Side-chain replacements in a minibinder against a nuclear transport factor 2 family protein

The target is a nuclear transport factor 2 family protein from Actinomycetes, possibly one domain of it, and the binder is a helical miniprotein of 68 residues. All structures and binding outcomes described here come from computation, and none has been measured.

Target sequence: MASTDGGHRHEHAAGSGAPLPAHATPFDNHSVEHGPESVVRSYYELVDANRVEDMLALFDDQAIYRRPGYEPLNGKSMLRSFYNGVRVIEHGSHQITCVIKQDRSAAVVGCFEGKLKSGSQVNVRFSDFFSLNEQGLITERDTFFFTPSI

Starting design: MLTEKEIEALYTWLRMKIYMKSSDKKRLKKAVKKVFLKKHFDDFIDFVLDNPDISLEEFKKYVKKVEQ

Structure prediction before any mutation:
């Protein structure tokens, strides 16, 4: 009689690091256990893997995302709508050149290589500025493009 | 004292500012100040704006000169 479900299912190591969204392990979210640089790098890994709900778990419920071409995206509901529908990227990869941190802020310099939903290829240099709260959740993301926006 | 990595990042941000609308420039300046709470930040901005053809190596020399 091993019907006692006494273990937490997220302790099963099967699929660790797997890109399957349905098996996303919120408790394996690096933002809770690591400093600003680790959280920021996790953001790019998750967004590039199209693991939207896991990526959103890195954000505070009231987080603000500012980028060229849009009014500020206020709160997790607007962020979810953006990443699931409004975002014009079909797939891509962020290449991080450096991360600079001060207190609970982190600045990122990198480039993005990808394909738009229109079929066009993109290669753009960008910078992101993240602010985190005391719980290690992202409260602000400010995006800047070196060249005209995607 | 800024590290080489920090100087390179600052150069990148200042070059991005050259291509931006006024509202984006103000937003960038505020964002960079959160990471660089340095006395000479405005001087670095002005130097790059006055020297739009400046190379990274020339900018590195300027920053090191100012921080001495």
């Amino acid at each position: 009689m091993a019907s006692t479900d006494g273990g937490h299912r997220h302790e099963h190591a099967a699929g660790s690091g797997a890109p399957l969204p349905a098996h996303a392990t919120p408790f394996d979210n690096h933002s809770v256990e690591h400093g600003p640089e680790s959280v920021v790098r996790s953001y790019y890994e998750l967004v590039d893997a199209n693991r939207v709900e896991d990526m959103l778990a890195l954000f505070d419920d009231q987080a603000i995302y500012r980028r060229p071409g849009y009014e500020p995206l206020n709160g997790k509901s607007m962020l979810r709508s953006f990443y699931n529908g409004v975002r014009v990227i079909e797939h891509g990869s962020h290449q991080i050149t450096c991360v600079i941190k001060q207190d609970r802020s982190a600045a990122v310099v990198g480039c993005f290589e990808g394909k738009l939903k229109s079929g066009s290829q993109v290669n753009v240099r960008f910078s992101d500025f993240f602010s985190l709260n005391e719980q290690g959740l992202i409260t602000e993301r400010d995006t800047f493009f070196f060249t005209p926006s995607i | 004292m800024l590290t080489e990595k920090e100087i390179e990042a600052l150069y990148t941000w200042l070059r991005m500012k050259i291509y931006m609308k006024s509202s984006d420039k103000k937003r960038l300046k505020k964002a960079v100040k959160k990471v660089f709470l340095k006395k000479h930040f405005d001087d670095f901005i002005d130097f790059v704006l006055d020297n739009p053809d400046i190379s990274l190596e020339e900018f590195k020399k300027y920053v090191k000169k100012v921080e001495q």

The starting design lays its first two helices across the target's β-strands. From helix 1, E6 rests on target I100, while W13 lies against target I100, A107, V109 and F129 and hydrogen-bonds to target S127. Binder M16 meets the target's aromatic run of F144, F145 and F146, and M20, in the following loop, also touches target F144. From helix 2, L28, A31, V32 and V35 gather around target F129. Binder R27 and K34 form salt bridges with target D142 and E140, respectively.

Each mutant is made from, and compared with, the template, meaning the best design so far. The starting design is the first template.

1. V35H scores about level with the template. In helix 2, binder V35 lies against target I100, A107 and F129. Histidine keeps the F129 contact but exchanges the others for contact with target S105 and a hydrogen bond to the backbone of target F130. Binder Y19 also gains a contact with target S149. The new polar interactions may offset the lost nonpolar packing, and the template keeps its valine.

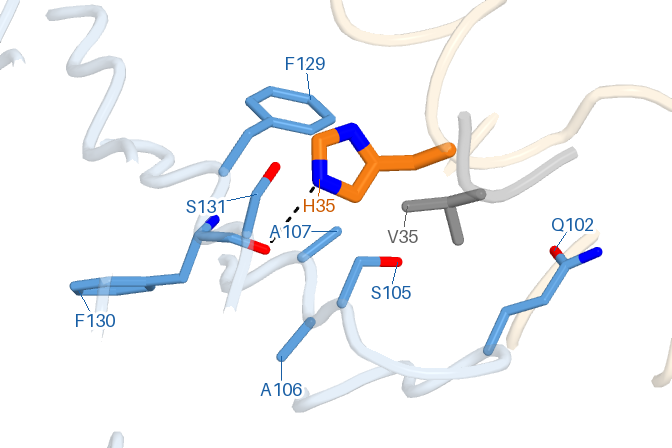
V35H is shown with the old side chain in gray, the new one in orange, and target residues, including S105, A107, F129 and F130, in blue. Dashes in these pictures mark polar contacts in a single prediction; the text counts only contacts that most of the models share.

2. M16L makes no appreciable difference to the score. The binder's methionine reaches from helix 1 across target F144, F145 and F146, whereas the shorter, branched leucine meets only F146. Covering the whole aromatic run therefore seems unnecessary in this setting. M16 is retained.

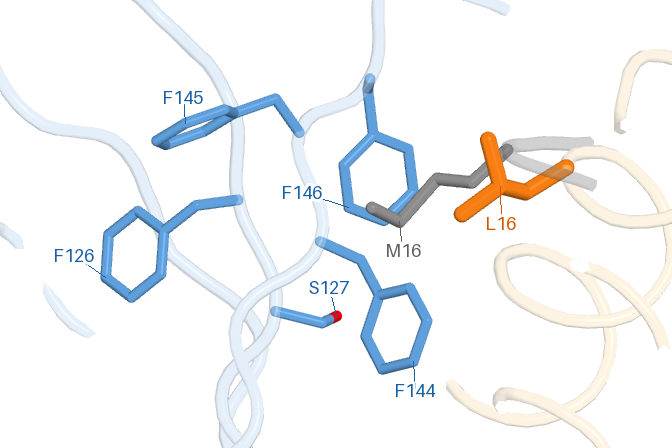
M16L is shown beside target F144, F145 and F146.

3. With W13A, the mutant scores far below the template. The binder's tryptophan spans target I100, A107, V109 and F129 and hydrogen-bonds to target S127. Alanine's methyl group can supply neither that broad surface nor the side-chain hydrogen bond, which is the likely reason for the fall. The mutant cannot be placed reliably on the target and is set aside.

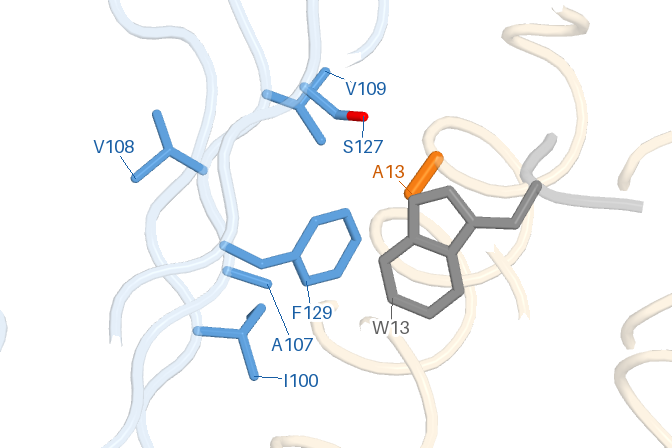
W13A is shown among target I100, A107, V109, S127 and F129.

4. A9V leaves the score essentially unchanged. Binder A9, in helix 1, only grazes target C98, I100 and V109, and the larger valine makes firmer contact with I100. There appears to be room for the added methyl groups, but filling it brings no predicted advantage. The template stands.

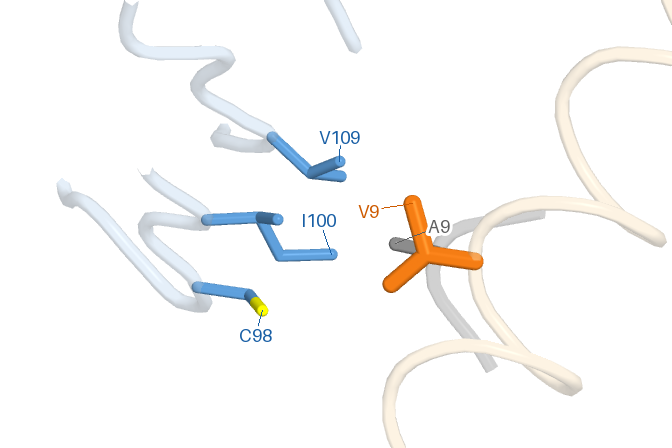
A9V is shown near target C98, I100 and V109.

5. The double replacement R15V+R27M scores far below the template. Binder R15 has no persistent contact with the target here. Binder R27, however, lies against target R66 and F144, pairs with target D142 and hydrogen-bonds to the backbone of target T143. Methionine lacks the charge and donor groups for those polar interactions, making R27M the likelier cause, although neither replacement is tested alone. The mutant has no dependable binding geometry and is dropped.

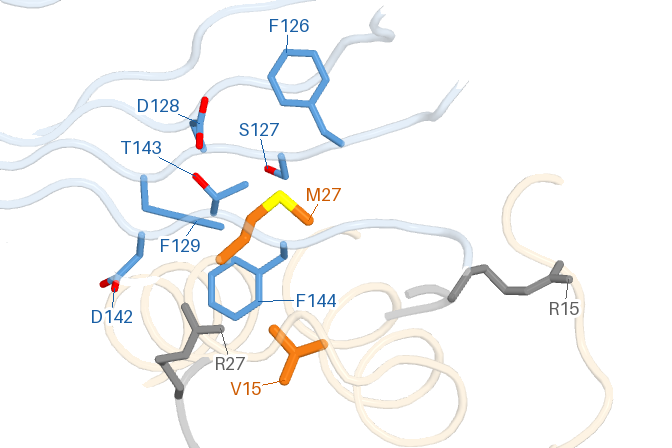
R15V+R27M is superposed on the template's pose, with target F129, D142, T143 and F144 among the residues drawn.

6. W13A+D24E also falls far below the template. Binder D24, in helix 2, only brushes target F144, and glutamate preserves its charge. W13A again removes the ring that covers the target's nonpolar patch and bonds to S127. Because W13A alone produces a similar fall and the same uncertain placement, it is enough to account for this result, leaving the effect of D24E unknown. Neither is kept.

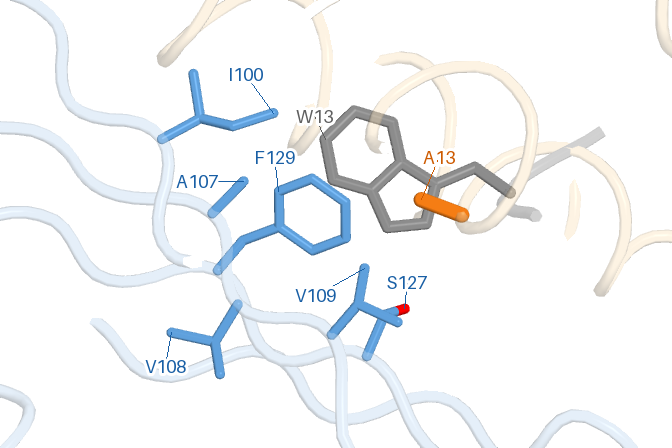
The W13A replacement of this pair is shown with target I100, A107, V109, S127 and F129.

7. K38G+K61E scores above the template. These binder positions lie in helices 3 and 4, and neither has a lasting target contact before or after replacement, so the contacts do not explain the gain. The pair lowers the binder's net charge, and glycine permits more backbone conformations, but these are only possible causes. Both replacements are carried into the new template.

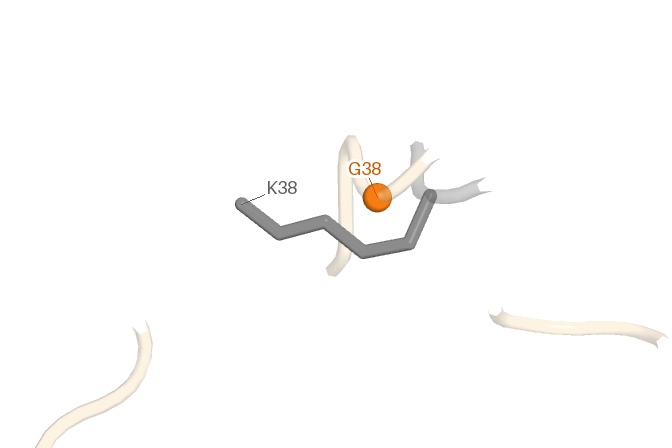
K38G is shown, with no target residue near enough to be drawn.

8. Combining K5L+W13Y puts the mutant far below the template. At binder position 5, leucine touches target C98 just as lysine does. At position 13, tyrosine keeps contact with target A107, V109 and F129 and rests against target S127, but its hydrogen bond goes to the backbone of target V108 instead of S127. Binder V35 also picks up target I100. With so much packing preserved, the contacts explain the large drop poorly. Tryptophan's shape and hydrogen-bond geometry may matter, but K5L could share the responsibility, and both replacements are discarded.

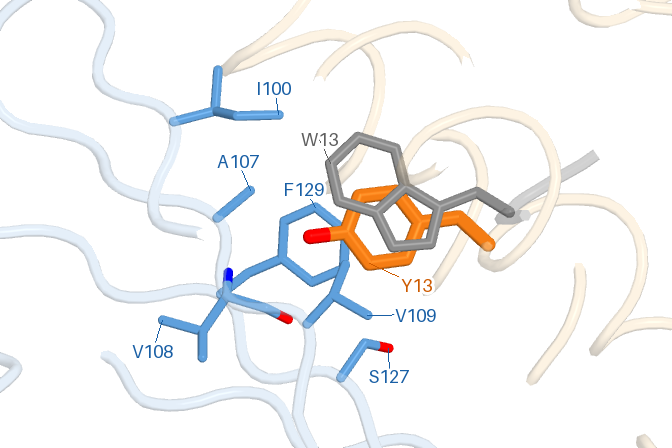
W13Y is shown with target A107, V108, V109, S127 and F129.

9. K34Y scores far below the template. The binder's lysine, in helix 2, forms a salt bridge with target E140, whereas the uncharged tyrosine merely skims target Q102. Nearby packing suffers too: binder A31 loses target F144, and binder V35 loses target S105 and A106. This suggests that the charge pair helps seat helix 2 on the strands. K34 stays.

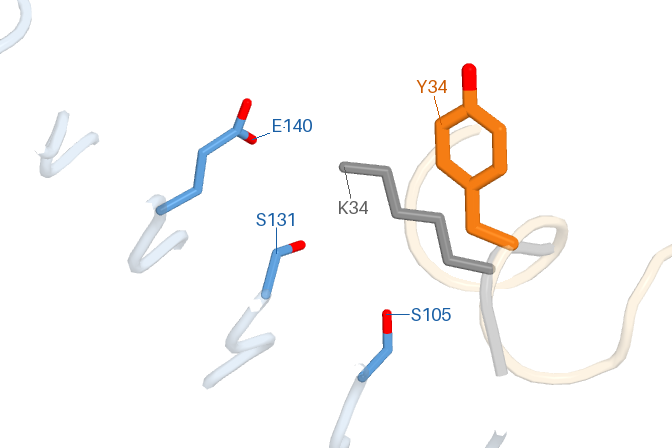
K34Y is shown near target S105, S131 and E140.

10. K17Y lifts the score above that of the template. Although position 17 belongs to the binder's helix 1, neither lysine nor tyrosine engages the target consistently, and the only contact change is that binder M20 leaves target F144. Direct contacts thus offer no explanation, though an effect within the binder is possible. K17Y joins K38G and K61E in the template.

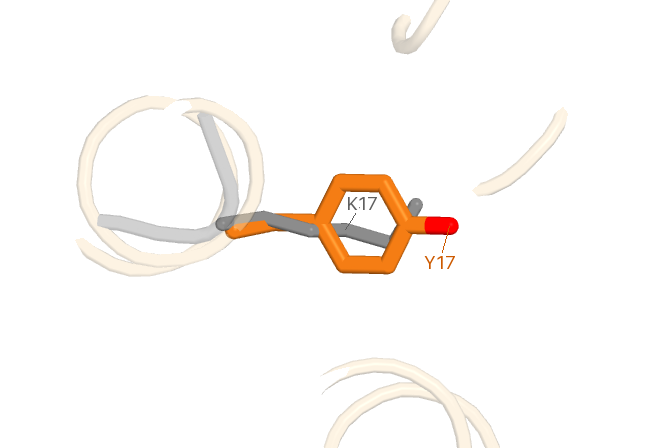
K17Y is shown, with no target residue within drawing distance.

11. W13A, made on the updated template, again scores far below it. Binder W13 still covers target I100, A107, V109 and F129 and bonds to target S127, and with alanine there the complex has no reliable predicted arrangement. The gains made elsewhere evidently cannot substitute for this side chain, which is retained.

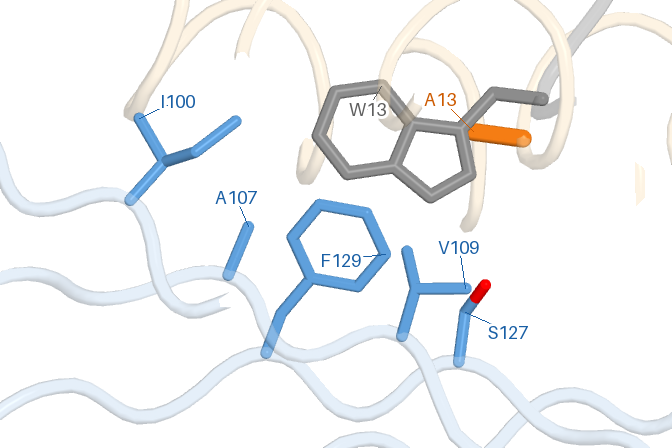
W13A is shown against target I100, A107, V109, S127 and F129.

12. The W13V+M16L mutant lands far below the template. Of the tryptophan's partners, valine keeps only target F129, and the hydrogen bond is lost. Leucine at binder position 16 holds target F145 and F146 but gives up S127 and F144. Meanwhile binder M20 regains target F144, and binder V35 shifts from target F129 to I100. Since M16L alone is neutral on an earlier template, W13V is the probable cause, suggesting that a small nonpolar side chain cannot stand in for the indole ring. The template is unchanged.

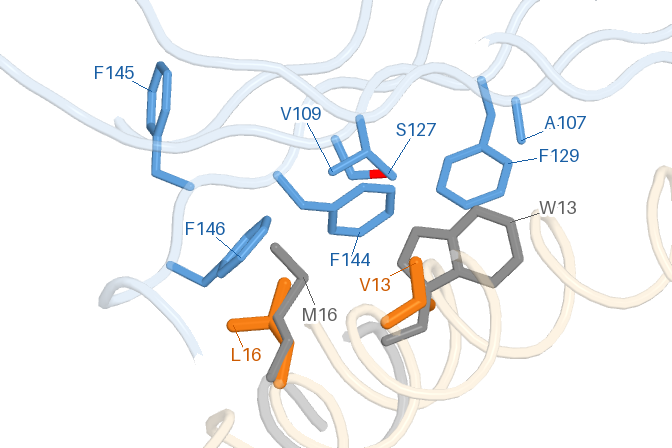
W13V+M16L is shown with target A107, V109, S127, F129, F144, F145 and F146.

13. L28A scores far below the template. From helix 2, the binder's leucine bridges target F129 and F144, while alanine reaches only F144. Binder W13 also loses target A107. New contacts of binder A9, M20 and V35, with target C98, F144 and I100 respectively, do not make up the difference. The space between the target's two aromatic rings seems to need a sizeable nonpolar side chain, and L28 remains.

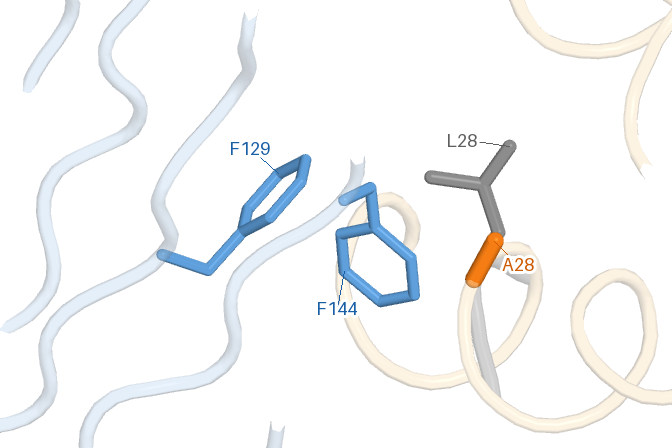
L28A is shown beside target F129 and F144.

14. With Y19E+V32E, the score drops far below the template's. Binder Y19, in helix 1, has no regular target partner, and glutamate there only grazes target T147 and S149. In helix 2, glutamate at position 32 still touches target F129, as valine does. Holding a carboxylate against that nonpolar ring probably costs it favorable interactions with water, although the effects of the two replacements cannot be separated. Neither is adopted.

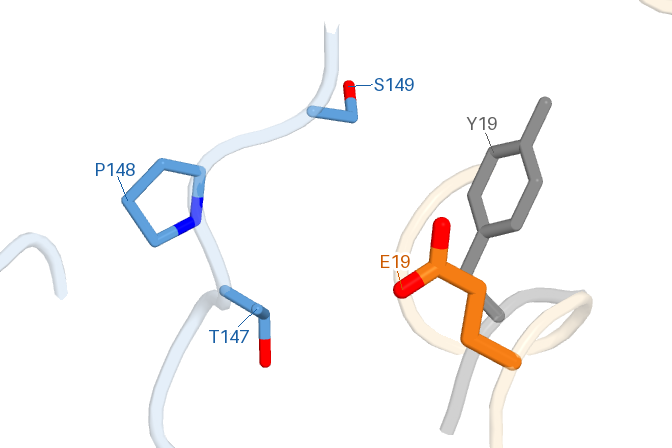
Y19E is shown near target T147, P148 and S149.

15. Y19T+D24R scores on a par with the template. Binder position 19 stays without a lasting target contact. At position 24, aspartate brushes target F144, and arginine brushes both F144 and target P68. Binder V35 loses target F129 with no evident net cost. Both replaced positions seem peripheral enough to accept this pair, charge reversal included, but it is not carried forward.

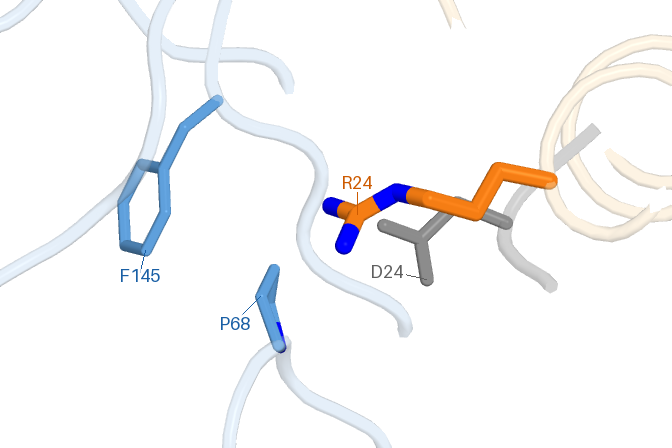
D24R is shown near target P68 and F145.

16. F36G scores above the template. In the binder's loop after helix 2, phenylalanine makes only glancing contact with target I100, and glycine makes similarly faint contact with target Q102. These contacts do not account for the gain. Removing a bulky ring or freeing the loop backbone may let helix 2 settle more comfortably. F36G is kept.

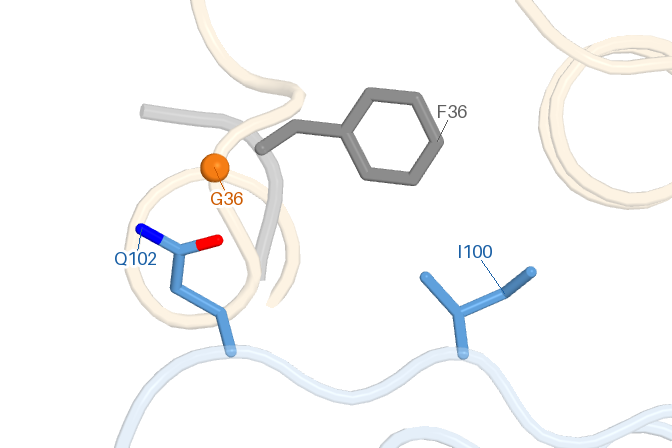
F36G is shown near target I100 and Q102.

The best design overall carries K17Y+F36G+K38G+K61E. It scores far above the starting design, and its interface is predicted with confidence.

Final design: MLTEKEIEALYTWLRMYIYMKSSDKKRLKKAVKKVGLGKHFDDFIDFVLDNPDISLEEFKEYVKKVEQ

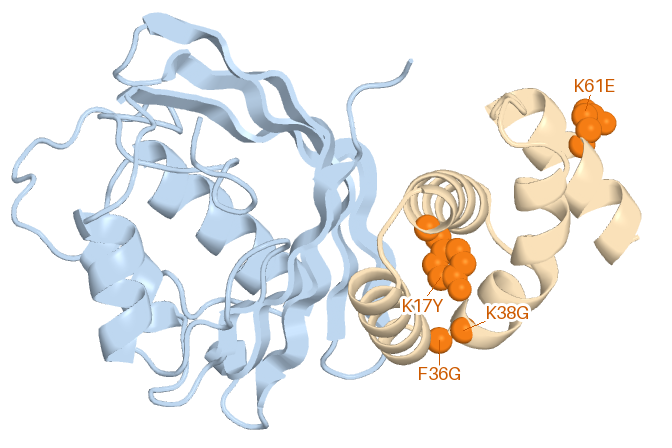
The final complex is shown with the target in pale blue, the binder in pale orange, and the side chains that differ from the start as orange spheres.

Against this target, the predictions favor a binder that covers the nonpolar face of the strands and pairs with the acidic residues beside it. Single replacements give the clearest support for tryptophan at binder position 13, over target A107, V109 and F129 and bonded to S127; leucine at 28, between target F129 and F144; and lysine at 34, opposite target E140. Paired replacements suggest, less firmly, arginine at 27 for target D142 and a nonpolar residue at 32 for target F129.

Binder K5, E6, A9, T12, R15, M16, A31 and V35 complete the final modelled interface, and positions 9, 16 and 35 each tolerate the one alternative tested there alone. The favored replacements lie outside this contact surface: tyrosine at 17, glycine at 36, and glycine at 38 together with glutamate at 61. The predictions argue against shrinking binder W13 or L28, against giving up the salt bridge of K34 and probably that of R27, and, more tentatively, against placing a negative charge on target F129's ring.